# Nanobody variants against a DUF6265 domain-containing protein

The target, a DUF6265 domain-containing protein from Sphingomonadales: MKFAAALPLALLFPLPLAAQEAPALPDWLAGCWEASDGERWVEECWTVPRAGIMLGSGRSGDGERLLGWETMRIALDEPNGDGPNVRMAFLAAPMGATPTLFAWSPGDSEGVTFINTANEYPQRIRYWREGRELMAEISLVDGSNPMRWTYRRMDD

The starting nanobody binder, numbered sequentially along its chain: QGQLVESGGGLVQPGGSLRLSCADAGDPSLYYVYAWYRQAPGKERELVARIFGDVPLKYADFVKGRFTISRDNAKSTLYLQMNSLKPEDTAMYYCARSLIIGPSVDPIAYWGQGTRVTVSA

Predicted starting complex, target first:
């Protein structure tokens, strides 16, 4: 009398896609933000997410003098050359220049991080919230040479 | 208009050394990417080296370890140490700065007047 218990050969399918982080447009970035130190000011504004995109703008100045400006966007499913579309991308176009694309990098549980190691500086852009403040940081890919802004929301 | 003032150029023999300096009279509360460029007669201007803070970002391929970009944050002075100079290094050398604007760097740089380096036997 031989009962061979056949172990089920449940060869493992990969875990469902739900176990893998997917990018979401950072709606907590929306609105207008400013940082200032004396006469120096920096502003950054973002639209609420709609149709897979957020549009952004930035400017900086010294009192009444404009020092610089930029346009930006964060977009889902963004084209990037001949390869597959980037799942989420940050594009920055300072002073009307051709945009530079930074690709979303997963694993930032407290904010959102975008990477472009082919760019000389920055290579890494990060946004996150600390209470009422919006934090923005740029750096090399390893986090060295950081520059950080502490923004407060421009009321209303 | 903040001024950039280069100095330290001159005549040197092949294999010699020079140290270029660039004094920045710009606002020390702003953040800049600094660079050295050069332009030989009849040629287009080309990047030599770029730095942010006190950490070099890039050297042109022709540098091959012969030049070192550095910056003294306390004095707002940019340097280019040039060693093992060759006749092909003969050029006007310019310092430049580019404003950091949020996540980007202004593609339009502010330029100094330049300092001449001549390498001849």
């Amino acid at each position: 009398m031989k009962f061979a218990a056949a172990l089920p050969l449940a060869l493992l399918f990969p875990l469902p896609l739900a176990a893998q982080e997917a990018p979401a447009l950072p709606d907590w970035l929306a609105g207008c933000w400013e940082a200032s130190d004396g006469e120096r000011w920096v502003e950054e504004c973002w639209t609420v997410p709609r149709a897979g995109i957020m549009l952004g703008s930035g400017r900086s100045g010294d009192g009444e003098r404009l020092l610089g400006w930029e346009t930006m966007r964060i977009a889902l499913d963004e084209p990037n050359g001949d390869g597959p579309n980037v799942r989420m991308a940050f594009l920055a176009a300072p002073m009307g220049a051709t945009p530079t694309l930074f690709a979303w990098s997963p694993g930032d549980s407290e904010g959102v991080t975008f990477i472009n190691t082919a760019n000389e500086y920055p290579q890494r852009i990060r946004y996150w919230r600390e209470g009422r403040e919006l934090m923005a940081e740029i750096s090399l890919v390893d986090g060295s040479n950081p520059m950080r802004w502490t923004y407060r929301r421009m009321d209303d | 208009q903040g001024q950039l003032v280069e100095s330290g150029g001159g005549l040197v023999q092949p294999g010699g050394s020079l140290r270029l300096s660039c004094a920045d009279a710009g606002d020390p509360s702003l953040y800049y990417v600094y660079a050295w460029y050069r332009q030989a007669p009849g040629k287009e201007r080309e990047l030599v080296a770029r730095i942010f803070g006190d950490v070099p970002l890039k050297y042109a391929d022709f540098v091959k370890g012969r030049f070192t970009i550095s910056r003294d944050n306390a004095k707002s002075t940019l340097y280019l140490q040039m060693n093992s100079l060759k006749p092909e290094d003969t050029a006007m050398y310019y310092c430049a700065r580019s404003l950091i604007i949020g996540p980007s760097v202004d593609p339009i740089a502010y330029w100094g007047q330049g300092t001449r380096v001549t390498v001849s036997a």

Every structure and binding effect described here is computed, not measured.

## CDR3 and the base of CDR2

Q: With G to E at position 102, is the binder predicted to become less sticky toward the target?

A: Yes, far less sticky in the prediction. Binder G102, in CDR3, only grazes target E70, I138 and W149, and with glutamate there the complex cannot be modelled reliably. Added bulk may be the trouble. The starting design remains the incumbent, the best design so far.

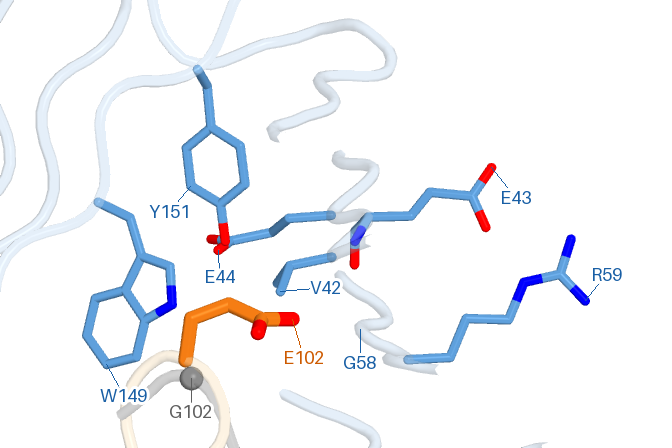
G to E at position 102, with the old residue in gray, the new in orange, and target residues including V42, E44 and W149 in blue. Only one of the repeated predictions is pictured each time, with dashes for its possible hydrogen bonds; the text counts only contacts that most of the models share.

Q: Is predicted binding enhanced by R to Y at position 50?

A: No, it is greatly diminished. Binder R50, in CDR2, forms a salt bridge with target E120, which neutral tyrosine cannot reproduce. That is a likely cause, though the candidate has no trustworthy placement to inspect. R50 stays.

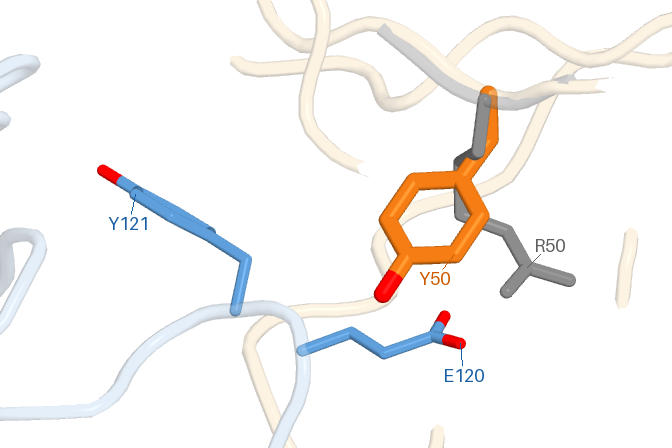
R to Y at position 50, overlaid on the earlier design's pose, with target E120 and Y121.

Q: Could you tell me whether G to R at position 102 improves the computed affinity?

A: No, computed affinity drops sharply. Where glycine lies lightly against target E70, I138 and W149, arginine leaves the binder's placement uncertain. Both charges fare badly, suggesting a need for glycine's small size or backbone flexibility.

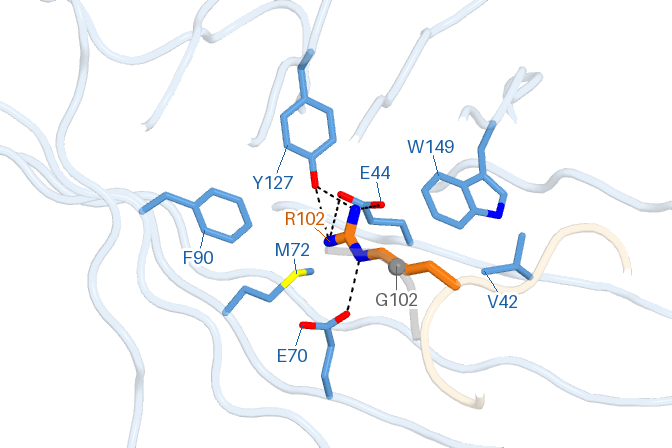
G to R at position 102, with target residues including E44, E70 and W149.

Q: Does V to F at position 105 compromise modelled binding?

A: Yes, modelled binding is severely compromised. Binder V105, in CDR3, rests against target Y121, while the phenylalanine candidate yields no dependable complex. The ring may be too large for this part of the loop.

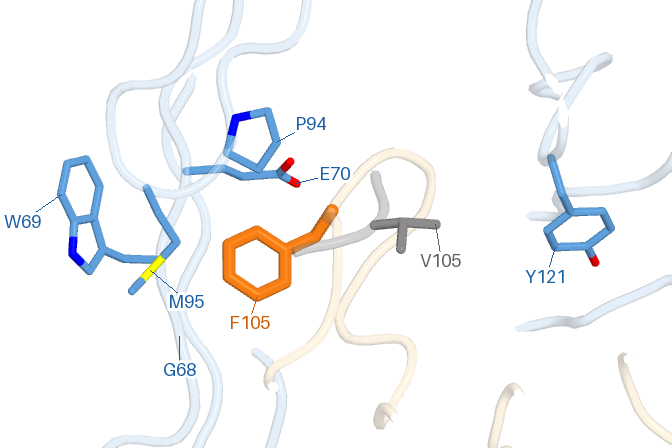
V to F at position 105, with target residues including W69, P94 and Y121.

Q: Does L to N at position 99 reduce the binder's predicted affinity?

A: Yes, predicted affinity decreases greatly. Binder L99, in CDR3, makes a hydrophobic contact with target L67. Asparagine is similar in size but polar, so it probably suits that neighbour poorly, and no clear binding arrangement emerges. The starting design is still the incumbent.

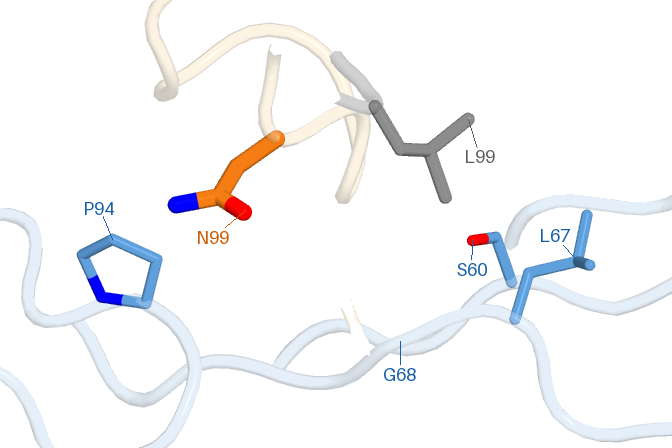
L to N at position 99, with target S60, L67, G68 and P94.

## CDR2 and the target loop around N145

Q: Is the candidate with G to N at position 53 expected to be a poorer binder than the incumbent?

A: No, it is predicted to be a far better one. Binder G53 has no consistent partner, whereas N53 hydrogen-bonds to target N145. Amides can both donate and accept hydrogen bonds, so this pairing plausibly secures CDR2. Binder F52 also gains contact with target M147, while binder V105 leaves target Y121. This candidate becomes the incumbent.

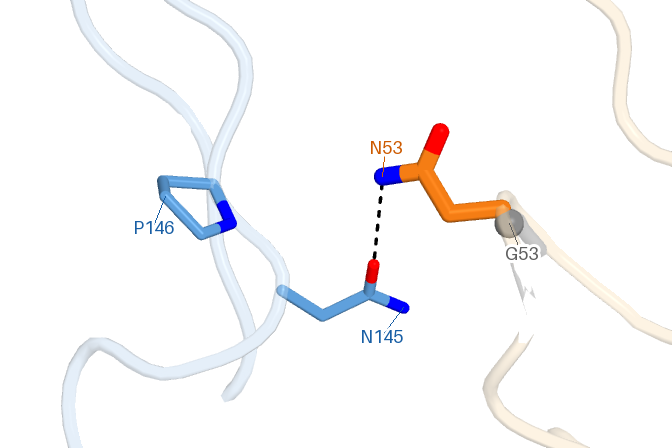
G to N at position 53, with target N145 and P146.

Q: With V to T at position 55, does the modelled binder become less sticky?

A: Yes, it is modelled as much less sticky. Binder V55 sits against target N145, which T55 only brushes. Threonine replaces a methyl with a hydroxyl, and that methyl appears to matter for a close fit, even beside a polar residue. V55 stays.

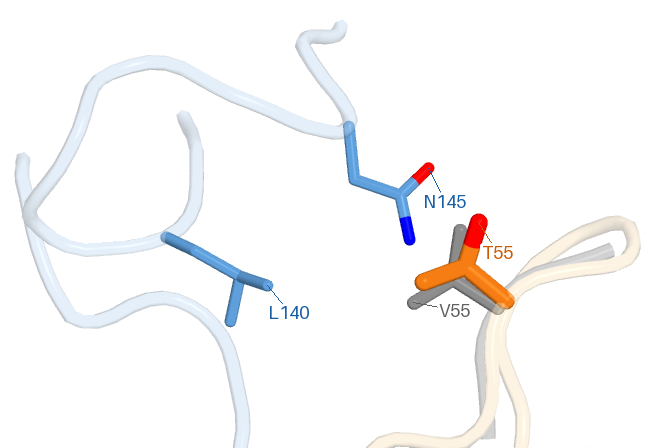
V to T at position 55, with target L140 and N145.

## CDR3 against the target's strands

Q: Is computed binding enhanced by P to R at position 103?

A: Yes, computed binding is enhanced. Binder P103 lies against target E70, M72, F90 and I125. R103 keeps these neighbours and reaches target Y127 and W149, adding a salt bridge to E44, hydrogen bonds to Y127 and Y151, and a backbone hydrogen bond to E70. The site seems to suit a long nonpolar stem with a charged tip.

Binder S104 also gains a backbone hydrogen bond to target E70, while binder I100 loses target W149. The new incumbent carries N53 and R103.

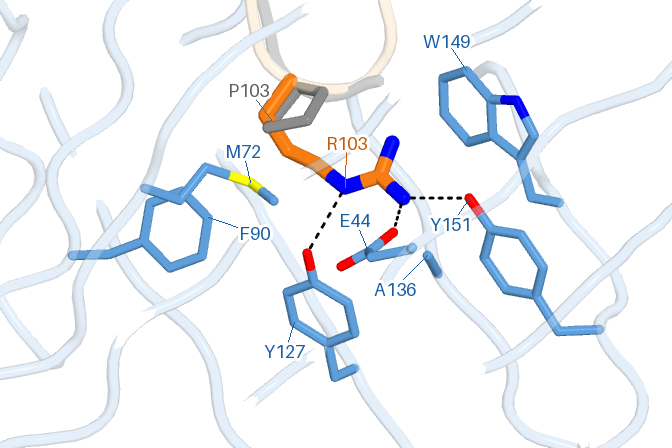
P to R at position 103, with target residues including E44, Y127, W149 and Y151.

Q: Can you say whether I to V at position 101 improves predicted affinity?

A: No, predicted affinity drops. Valine keeps isoleucine's contacts with target G68, W69 and M95 and adds E70, and binder D106 and P107 gain contacts too. However, binder L99 loses target L67, binder R103 loses target M72, and binder S104 loses its backbone bond to target E70. The shorter side chain may let the loop shift. I101 stays.

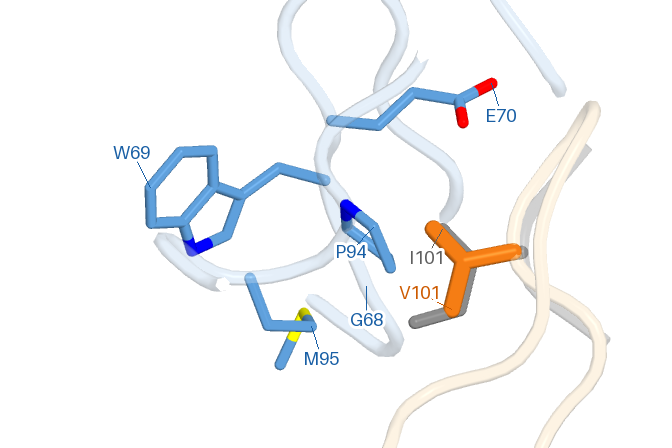
I to V at position 101, with target residues including G68, W69 and M95.

Q: Does S to A at position 104 compromise predicted binding?

A: Yes, predicted binding suffers heavily. Binder S104 hydrogen-bonds to target E70 through both side chain and backbone and touches target P94. Alanine retains only P94. Among other shifts, binder R103 stops resting against E70. The missing hydroxyl is the likely cause, and S104 stays.

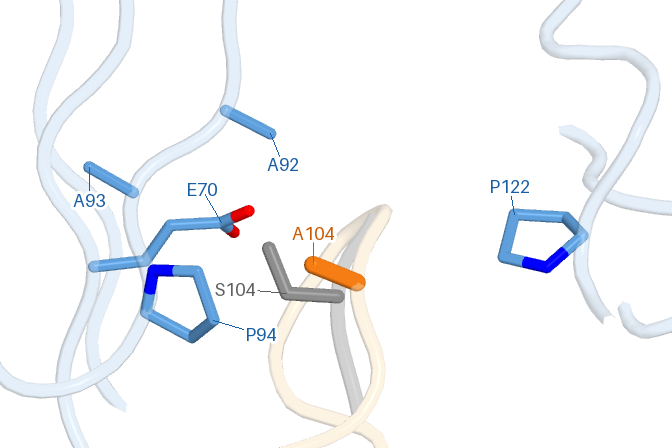
S to A at position 104, with target residues including E70, A92 and P94.

## CDR1 and target R40

Q: Does D to Q at position 27 reduce the computed affinity?

A: No, computed affinity seems steady. Binder D27 forms a salt bridge with target R40 but also lies near the negative target D62. Q27 has no lasting contact, so lost attraction and relieved repulsion may cancel. Binder S29 and L30 also let go of R40, while binder Y31 meets it. The incumbent keeps D27.

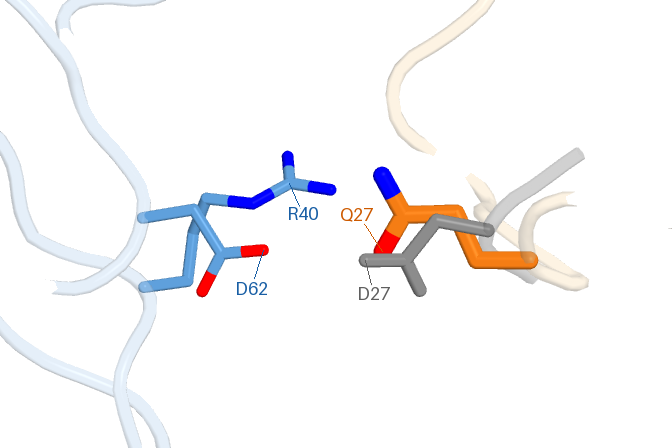
D to Q at position 27, with target R40 and D62.

Q: Is the candidate with P to T at position 28 predicted to be a poorer binder than the incumbent?

A: No, it is predicted to be about equivalent. Neither residue makes a persistent contact with the target, which probably explains the tolerance. The change is not carried forward.

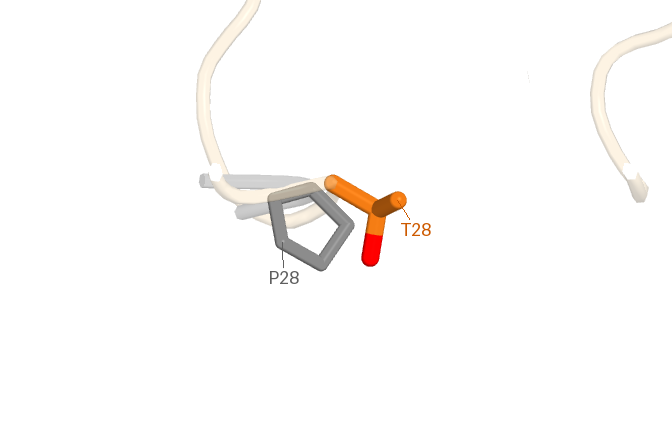
P to T at position 28, with no target residue near enough to draw.

## Across the three binding loops

Q: With S to N at position 104, is the binder expected to become less sticky?

A: Yes, it is expected to be far less sticky. N104 still touches target P94 but loses serine's hydrogen bonds to target E70. Binder R103 gains a salt bridge to E70 yet loses its backbone bond and close fit there. As with alanine, the hydroxyl is gone, and a larger polar group apparently cannot replace it.

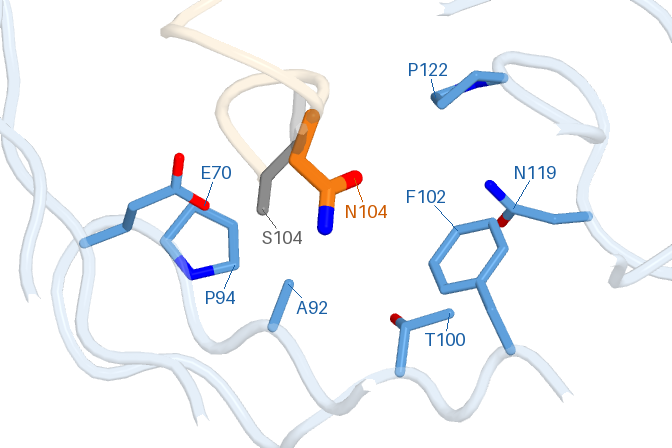
S to N at position 104, with target residues including E70, P94 and P122.

Q: Is modelled binding enhanced by L to F at position 57?

A: No, modelled binding is diminished. Binder L57, in CDR2, leans on target Y121, whereas F57 meets target L140 and N145. Binder N53 loses its hydrogen bond to N145, and binder K58 fits less closely against target E120. The ring may crowd a useful polar contact, so L57 stays.

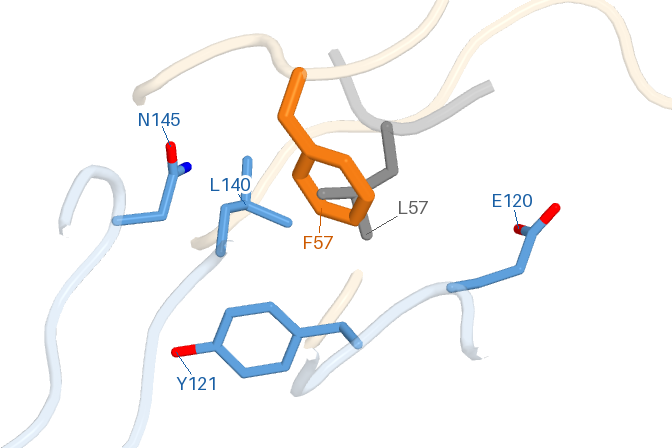
L to F at position 57, with target E120, Y121, L140 and N145.

Q: Could you tell me whether Y to N at position 31 improves predicted affinity?

A: No, predicted affinity is about steady. Both residues at this CDR1 position contact target M147, so the aromatic ring seems dispensable. The incumbent keeps Y31.

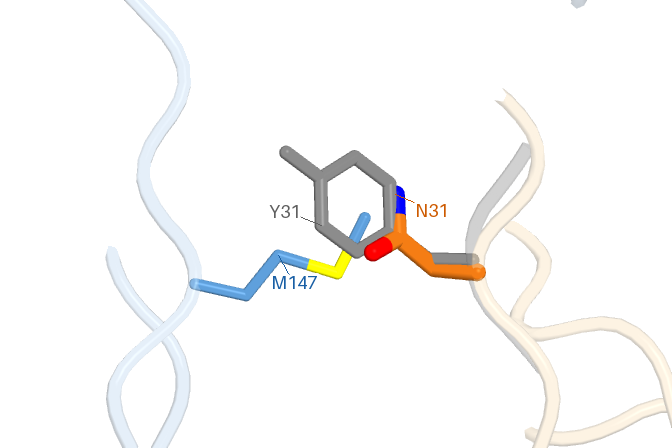
Y to N at position 31, with target M147.

## The middle of CDR3, near target E44 and E70

Q: Does G to K at position 102 compromise computed binding?

A: Yes, computed binding is badly compromised. In place of glycine's glancing contacts, lysine reaches target V42 and forms a salt bridge with target E44. Among the accompanying shifts, binder I101 loses target W69 and binder D27 loses its salt bridge to target R40. Together with glutamate and arginine, this suggests that a long side chain disturbs the fit even when it finds a partner.

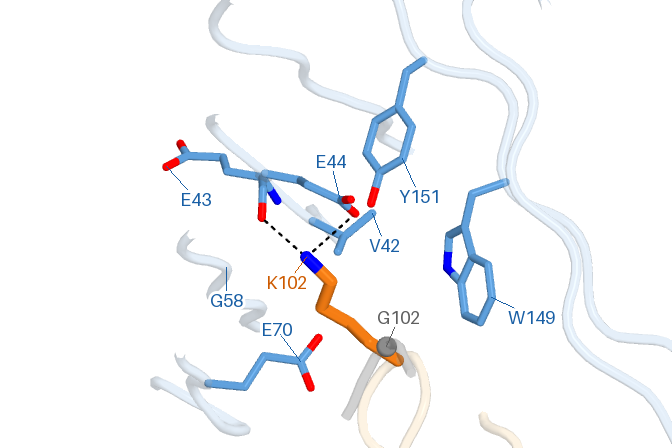
G to K at position 102, with target residues including V42, E44 and E70.

Q: Does R to Y at position 103 reduce the binder's modelled affinity?

A: Yes, modelled affinity decreases. Tyrosine fills the same site, adds contact with target A136 and I138, and hydrogen-bonds to target E44 and Y127. It lacks arginine's salt bridge to E44 and hydrogen bond to target Y151, which seem worth more than the extra nonpolar contact. R103 stays.

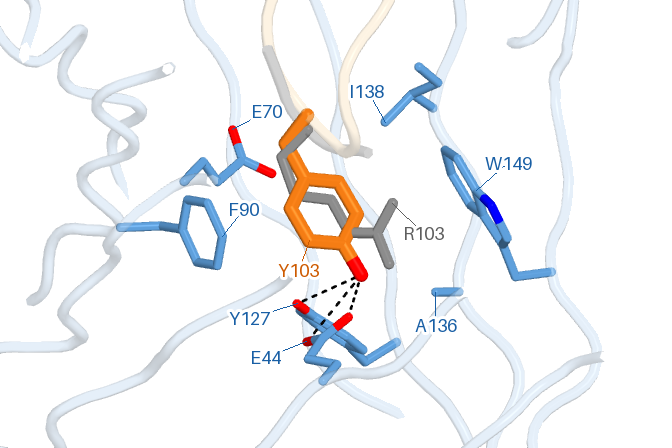
R to Y at position 103, with target residues including E44, Y127, A136 and I138.

Q: Is the candidate with S to T at position 104 a poorer binder than the incumbent in the prediction?

A: No, it is predicted to be roughly equivalent. Threonine preserves serine's hydrogen bonds to target E70 and contact with P94, supporting the idea that the hydroxyl matters. Added contacts with target A92 and A93 bring no clear benefit, and the incumbent stands.

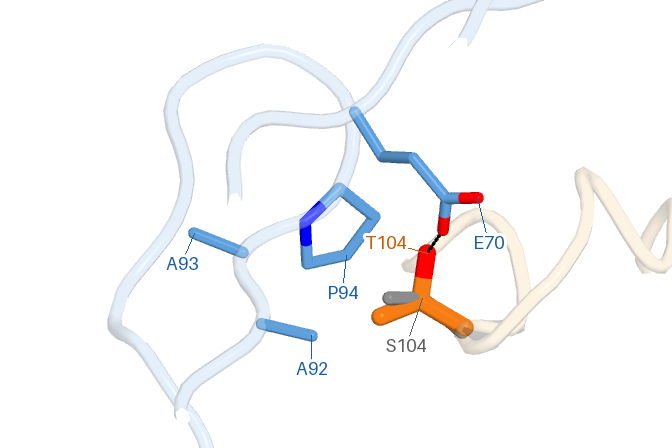
S to T at position 104, with target E70, A92, A93 and P94.

## The whole interface

The best design carries G to N at position 53 and P to R at position 103, and is predicted to bind far better than the start, with a confidently modelled interface.

Its sequence: QGQLVESGGGLVQPGGSLRLSCADAGDPSLYYVYAWYRQAPGKERELVARIFNDVPLKYADFVKGRFTISRDNAKSTLYLQMNSLKPEDTAMYYCARSLIIGRSVDPIAYWGQGTRVTVSA

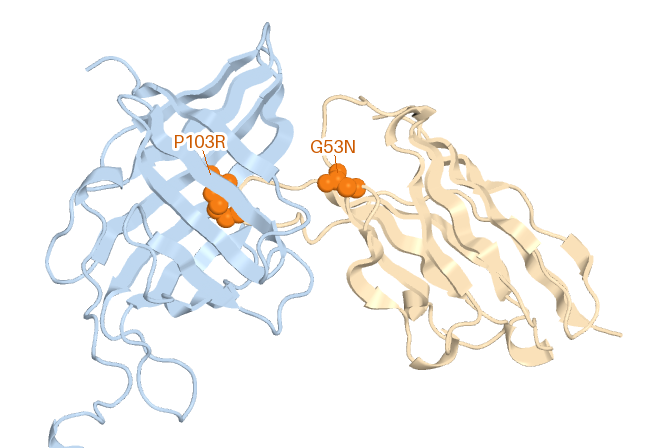
The final complex, with the target in pale blue, the binder in pale orange, and the changed binder side chains N53 and R103 as orange spheres.

In CDR3, the predictions favor arginine at binder position 103, its stem among nonpolar target residues and its charge paired with target E44. Beside it they favor glycine at 102 and a small hydroxyl side chain, serine or threonine, at 104 to bond with target E70. Hydrophobic residues flank this core: leucine is preferred to asparagine at 99, isoleucine to valine at 101, and valine to phenylalanine at 105.

In CDR2, they favor asparagine at 53 and valine at 55 against target N145, leucine at 57 against target Y121, and positively charged arginine at 50 opposite target E120. CDR1 tolerates the changes tried at 27, 28 and 31 but gains nothing clear from them.

The predictions argue against long charged side chains at binder position 102, aromatic replacements at 50, 57 and 105, polar replacements at 55 and 99, and giving up either the charge at 103 or the hydroxyl at 104.